The target is a zinc finger ZPR1-type domain-containing protein from Aeropyrum.

Target sequence: MGYTLNEQLTDITICPRCSAPSAIYRYSISSERSNEGVYVRIVYSMKCDICGYSESMRGSMPLSVAYKLRHLFIPRVKIALEKTYLLAEKLEKRA

Starting minibinder sequence: MEELSVEEVIELLKEVAKDVAGFSFDFIEEFLRRMYRLLELAKRELEEYERKKRKGEEFSPEERRRAEFAEMIVRRIGRRLEAWRREKRSSS

Here is the predicted structure of the unmutated complex.
């Protein structure tokens, strides 16, 4: 229970069906500890205001992988991942 | 320096994931393909806008807003991909 990352944000998207611009309505990222280490959970969903298309994706990845991919996320998430990763690294060295 | 295709970026990301046991790459691959699709769609919108502008065509306020949004998408997604590419090159 040493790591905490919990962000709920919007990001920019274009509808894959009609190409209309639309916003991601929910983009949450959180961290959790498990038997196998610290994981980052991402939930993404969007809905197109023009054609009604909707989709969602969810996934999890180890914190180390999320850190290596940090530049692919929006700046707020990138900063949160950097802080979480550095804290996790410090705690592991002290243990 | 040539732009990497989505397939080339996916192969590079598989190297990132290689050493992590039990990790499924499917989410990251789908996420990347969506980012590249968004980038491609936005670039096509901008190319059409610029083509019409060079012909002297008039634009509705809605057409201008779509072009501005497409430009923002290209800028934001492009920055994220380029930052990741720079990080990958410096760590290899």
């Amino acid at each position: 229970m040493g790591y905490t990352l919990n962000e709920q944000l919007t990001d920019i998207t274009i509808c894959p069906r009609c190409s209309a611009p639309s916003a991601i309505y929910r983009y949450s990222i959180s961290s959790e500890r498990s038997n196998e280490g610290v994981y980052v959970r991402i939930v993404y969903s969007m809905k197109c205001d023009i054609c009604g298309y909707s989709e969602s994706m969810r996934g999890s990845m180890p914190l180390s992988v999320a850190y290596k991919l940090r530049h692919l996320f929006i700046p707020r998430v990138k900063i949160a991942l950097e802080k979480t990763y550095l804290l996790a690294e410090k705690l592991e060295k002290r243990a | 320096m040539e732009e990497l295709s989505v397939e080339e970026v996916i192969e590079l990301l598989k190297e990132v994931a290689k050493d992590v046991a039990g990790f499924s790459f499917d989410f990251i691959e789908e996420f990347l393909r969506r980012m590249y699709r968004l980038l491609e769609l936005a670039k096509r919108e901008l190319e059409e806008y610029e083509r019409k502008k060079r012909k002297g065509e008039e634009f509705s306020p809605e057409e201008r807003r779509r072009a501005e949004f497409a430009e923002m998408i290209v800028r934001r997604i492009g920055r994220r991909l380029e930052a990741w590419r720079r990080e990958k090159r410096s760590s290899s």

All structures and binding outcomes described here come from computation rather than experiment.

With the replacement F27H, affinity for the target will probably decrease. Phe27, in the binder's second helix, lies against the target's strand residues Ile42, Met57 and Gly59. The variant cannot be placed reliably on the target, but a smaller, more polar ring plausibly suits this nonpolar patch less well.

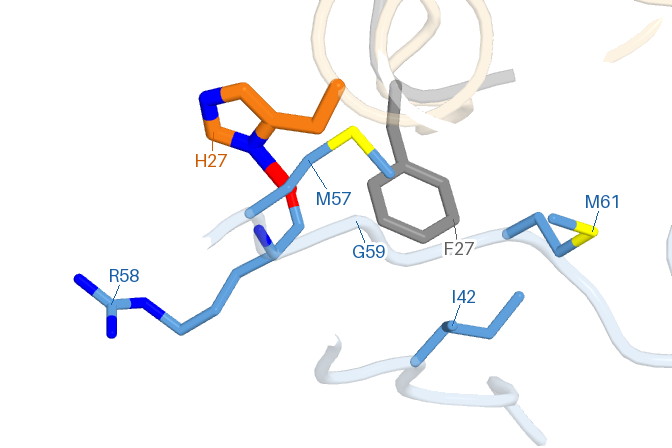
F27H beside target Ile42, Met57 and Gly59, with the old side chain gray, the new one orange and target residues blue. Throughout, dashed lines are the polar contacts of just the one model drawn; some don't hold up in repeat predictions, and the text doesn't count them.

Compared with the working design, still the starting sequence, R80N is predicted to reduce affinity. From the third helix, binder Arg80 forms a salt bridge with target Asp11, hydrogen-bonds to the backbone of Leu72 and rests against Leu72, Phe73 and Ile74. The new binding geometry is uncertain, though short, neutral asparagine is unlikely to do all these jobs.

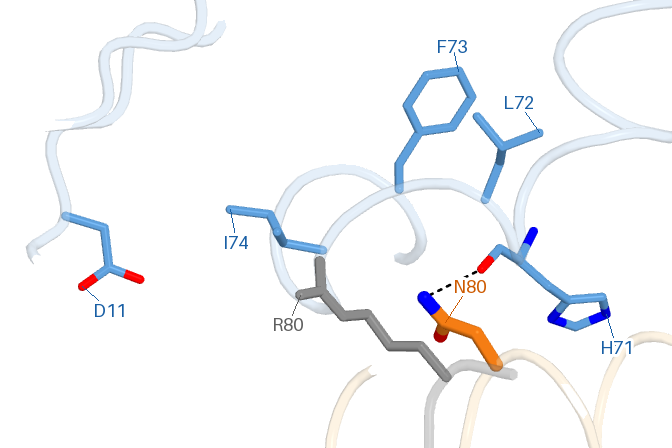
R80N with target Asp11, Leu72, Phe73 and Ile74.

I28Q destabilizes the modelled complex. Ile28, in the binder's second helix, touches target Met61 and Leu69. No dependable arrangement emerges for the variant; burying a polar amide between these hydrophobic side chains may be costly.

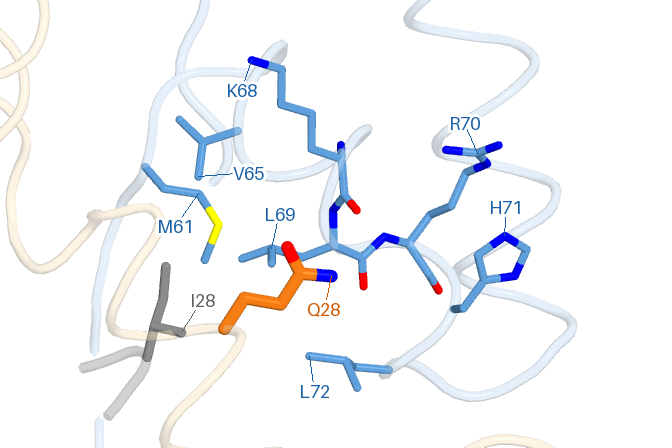
I28Q, laid onto the earlier design's pose, near target Met61 and Leu69.

When F27Y is introduced, predicted binding declines. Tyrosine adds only a hydroxyl to the ring that meets target Ile42, Met57 and Gly59. Its placement is unresolved, but the patch may lack room or a hydrogen-bonding partner for that group.

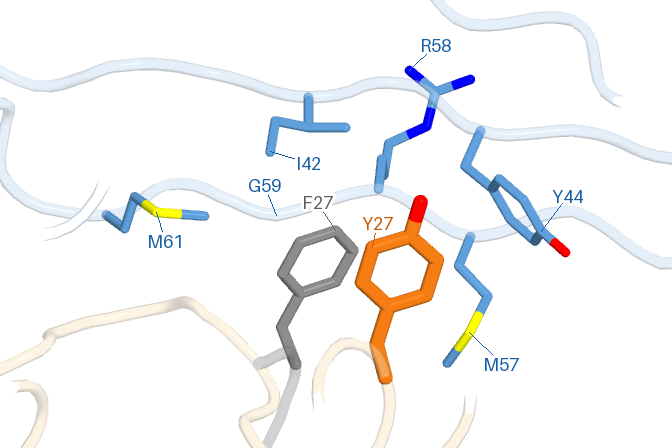
F27Y with target Ile42, Tyr44, Met57 and Gly59.

For F69W/E87Y, the prediction is weakened binding. Both positions are in the binder's third helix, where Phe69 covers target Ile12 and Pro21, and Glu87 pairs with target Arg70 while touching His71. The variant enlarges one ring and removes a charge, and with no reliable model of its complex, neither change can be singled out.

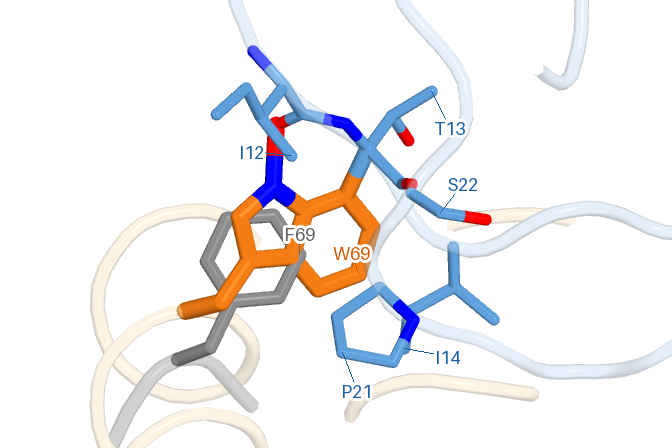
F69W near target Ile12, Ile14 and Pro21.

With I28K/E87W, affinity is likely to fall. Lysine brings a charge to the position facing target Met61 and Leu69, while tryptophan cannot form a salt bridge with target Arg70. Either could be responsible, and the new contacts are uncertain.

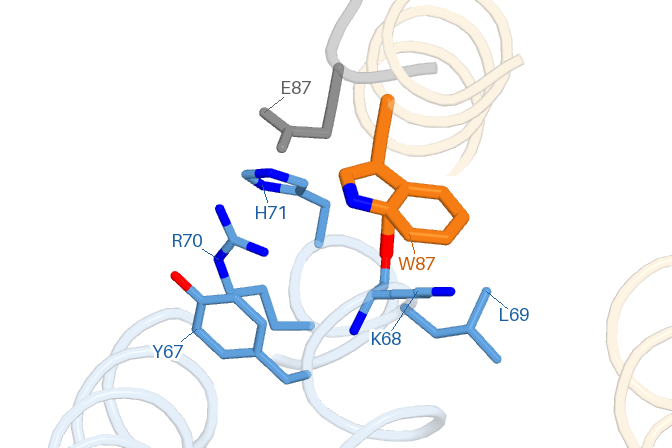
E87W beside target Arg70 and His71.

V20N/L81Q is predicted to bind less tightly than the working design. Val20, in the loop after the binder's first helix, sits against target Pro62 and Val65, whereas Leu81 in the third helix only grazes target Leu72. The variant's position is poorly defined. Losing the valine contact is a plausible cause, although glutamine could also disturb the binder's own packing.

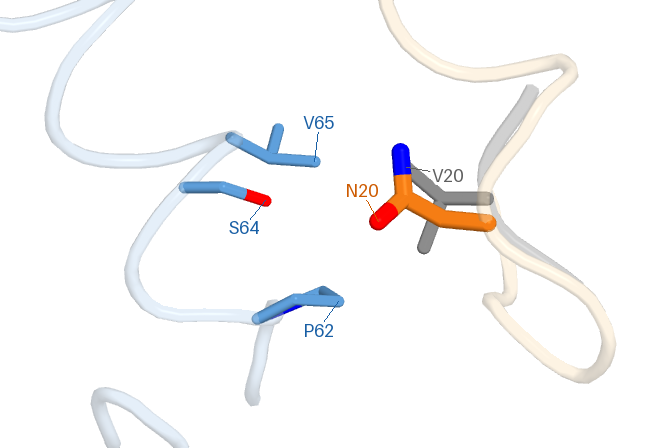
V20N with target Pro62, Ser64 and Val65.

L13I/F27D makes the computed complex less stable. Leu13, in the binder's first helix, contacts target Leu69, and isoleucine retains its hydrophobic character. Aspartate is the more drastic change, putting a short acid where a ring covered target Ile42 and Met57. It is the likelier culprit, but no trustworthy structure confirms this.

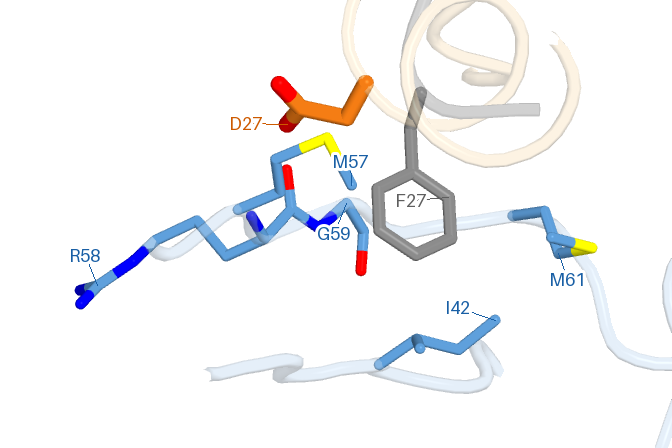
F27D facing target Ile42, Met57 and Gly59.

Once E30Q/E87L enters the working design, modelled binding weakens. Glu30, in the binder's second helix, leans on target Met57, and glutamine is similar in shape. Leucine at 87 gives up the charge that pairs with target Arg70, which may matter more, though the bound arrangement remains unclear.

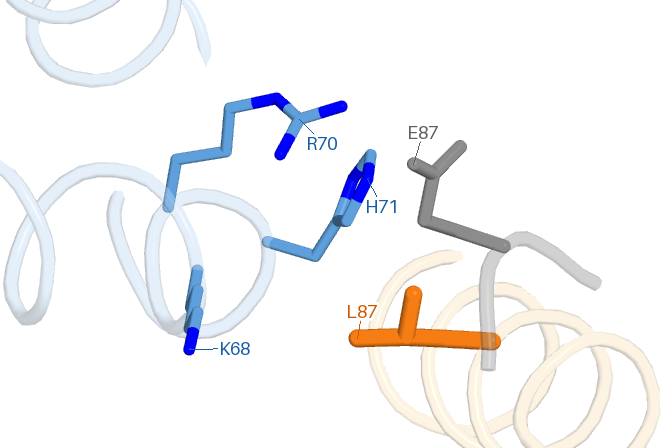
E87L near target Lys68, Arg70 and His71.

The forecast for F27E/R80F is weaker binding. Glutamate brings charge to the nonpolar patch around target Ile42, and phenylalanine can supply neither arginine's salt bridge to target Asp11 nor its hydrogen bond to the Leu72 backbone. No convincing complex is obtained to separate these effects.

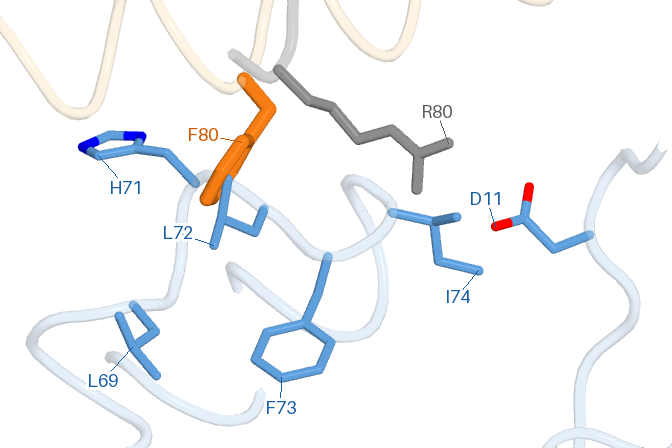
R80F, laid onto the earlier design's pose, with target Asp11, Leu72 and Phe73.

With E87R, affinity will probably drop. This replacement reverses the charge opposite target Arg70. The variant's contacts cannot be assigned, but every replacement tried here removes the acid and comes with a predicted loss, suggesting that the salt bridge matters.

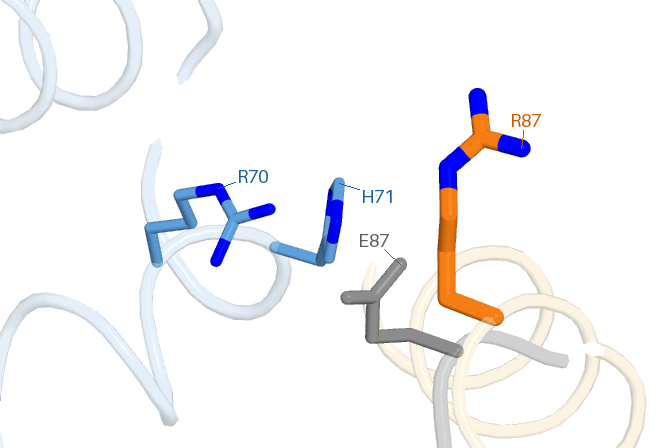
E87R beside target Arg70 and His71.

Relative to the working design, R34I/A83H is expected to lower affinity. Arg34, in the binder's second helix, forms a salt bridge with target Glu55, and Ala83 in the third sits against target His71. Isoleucine removes the charge and histidine adds bulk; since the docking is doubtful, either may contribute.

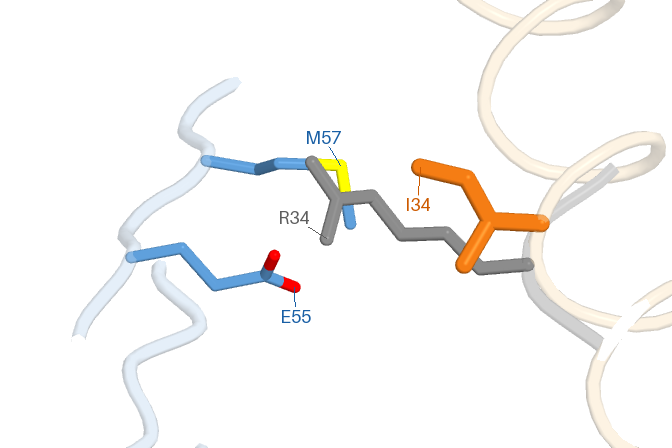
R34I, laid onto the earlier design's pose, near target Glu55 and Met57.

F69L/L81W destabilizes the predicted complex. Leucine offers less surface than phenylalanine to target Ile12 and Pro21, while tryptophan adds bulk at a position that scarcely reaches target Leu72. The variant has no well-defined placement, so the cause stays open.

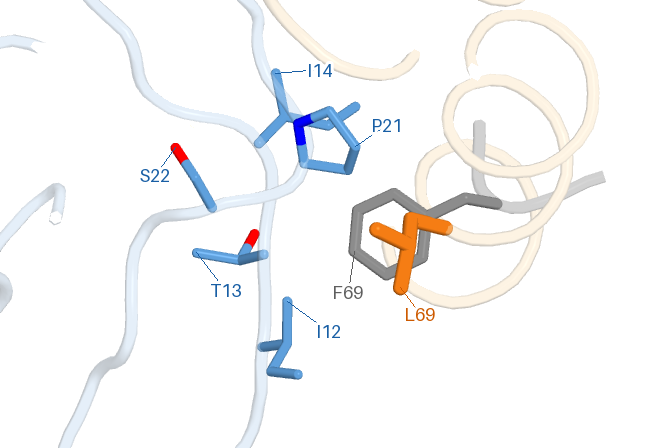
F69L with target Ile12, Ile14 and Pro21.

When W84F is introduced, predicted binding improves greatly. Trp84, in the binder's third helix, contacts target Leu72, whereas phenylalanine reaches both Leu69 and Leu72. The smaller, wholly nonpolar ring may let the binder settle better against this target helix. Elsewhere, binder Val16 gains target Val65 and binder Phe31 gains target Tyr44, while binder Ile28 loses target Met61. This variant becomes the working design.

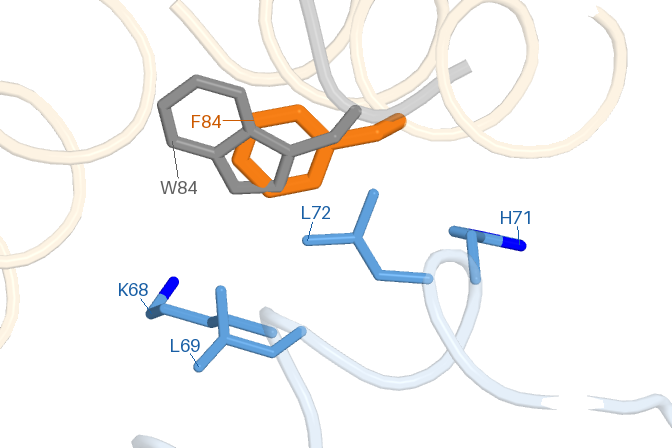
W84F with target Lys68, Leu69, His71 and Leu72.

For R34E/R76S, binding is predicted to weaken. In the working design, binder Arg34 pairs with target Glu55 and lies against Ile14 and Pro16, while Arg76 in the binder's third helix pairs with target Asp11. The new glutamate touches target Met57 but sits near the like charge of Glu55, and the serine makes no lasting contact. The binder shifts, and its Arg37 leaves target Ile14 and Ser19 to pair with Glu55. That substitute apparently fails to offset the two lost salt bridges, and the working design is retained.

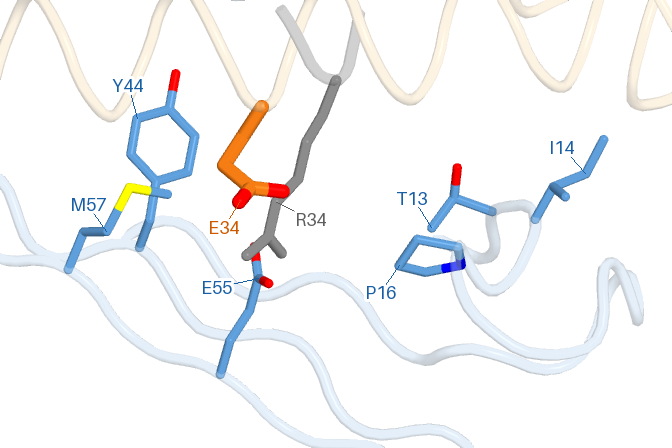
R34E among target Ile14, Pro16, Glu55 and Met57.

With I28M/E30R, affinity will probably increase greatly. Binder Ile28 now touches only target Leu69, whereas methionine spans Met61, Leu69 and Phe73. Arginine at 30 keeps glutamate's contact with target Met57. Binder Val16 moves from target Val65 to Leu69, binder Val20 gains Val65 and binder Phe23 gains Leu69, while binder Phe27 and Phe31 lose target Tyr44. A flexible, nonpolar methionine may fill this site better, consistent with the losses for variants carrying glutamine or lysine, but its share cannot be separated from the arginine's. Both replacements are carried forward.

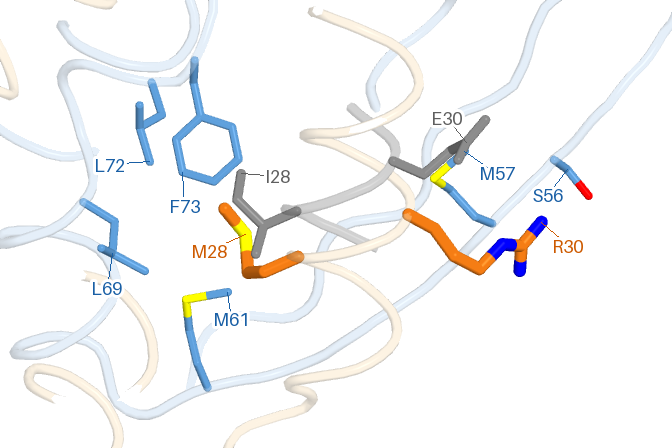
I28M/E30R with target Met57, Met61, Leu69 and Phe73.

Compared with this working design, A83Y is predicted to reduce affinity. Alanine and tyrosine both contact target His71, so the contacts do not explain the loss. Together with the earlier histidine variant, it hints that a ring is poorly accommodated here. Alanine stays.

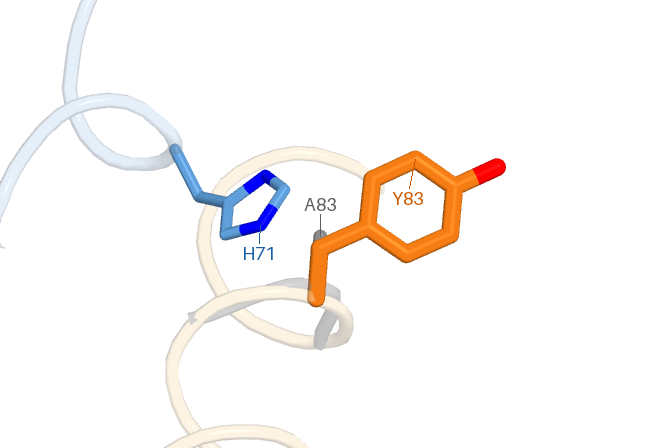
A83Y beside target His71.

The best design overall is I28M/E30R/W84F, which has a confidently modelled interface and is predicted to bind far better than the starting sequence.

Final sequence: MEELSVEEVIELLKEVAKDVAGFSFDFMERFLRRMYRLLELAKRELEEYERKKRKGEEFSPEERRRAEFAEMIVRRIGRRLEAFRREKRSSS

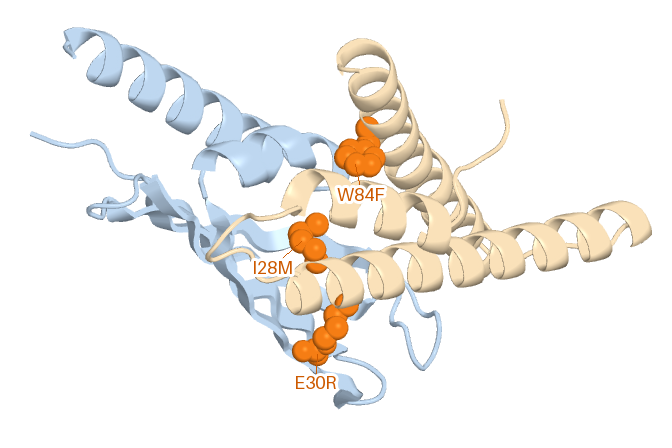
The final complex, with the target pale blue, the binder pale orange and side chains that differ from the start as orange spheres.

For this target, the predictions favor close nonpolar packing around its Met61, Val65, Leu69, Leu72 and Phe73. Binder Phe84 has the clearest support, followed by Met28, tested only alongside Arg30, while binder Leu13, Val16, Val20 and Phe23 complete that surface. On the target's strands, the models favor binder Phe27 over Ile42, Met57 and Gly59 and, less certainly, binder Phe69 over Ile12, Ile14 and Pro21.

The favored charges are complementary: binder Arg34 meets target Glu55, binder Arg76 meets target Asp11, and binder Glu87 meets target Arg70. Binder Arg80 also appears worth keeping, and in the final model it hydrogen-bonds to the backbone of target Leu72 and Phe73. The predictions argue against polar or charged groups at binder positions 27 and 28, even a single added hydroxyl at 27, against removing or reversing the paired charges, and against a bulky ring at binder position 83.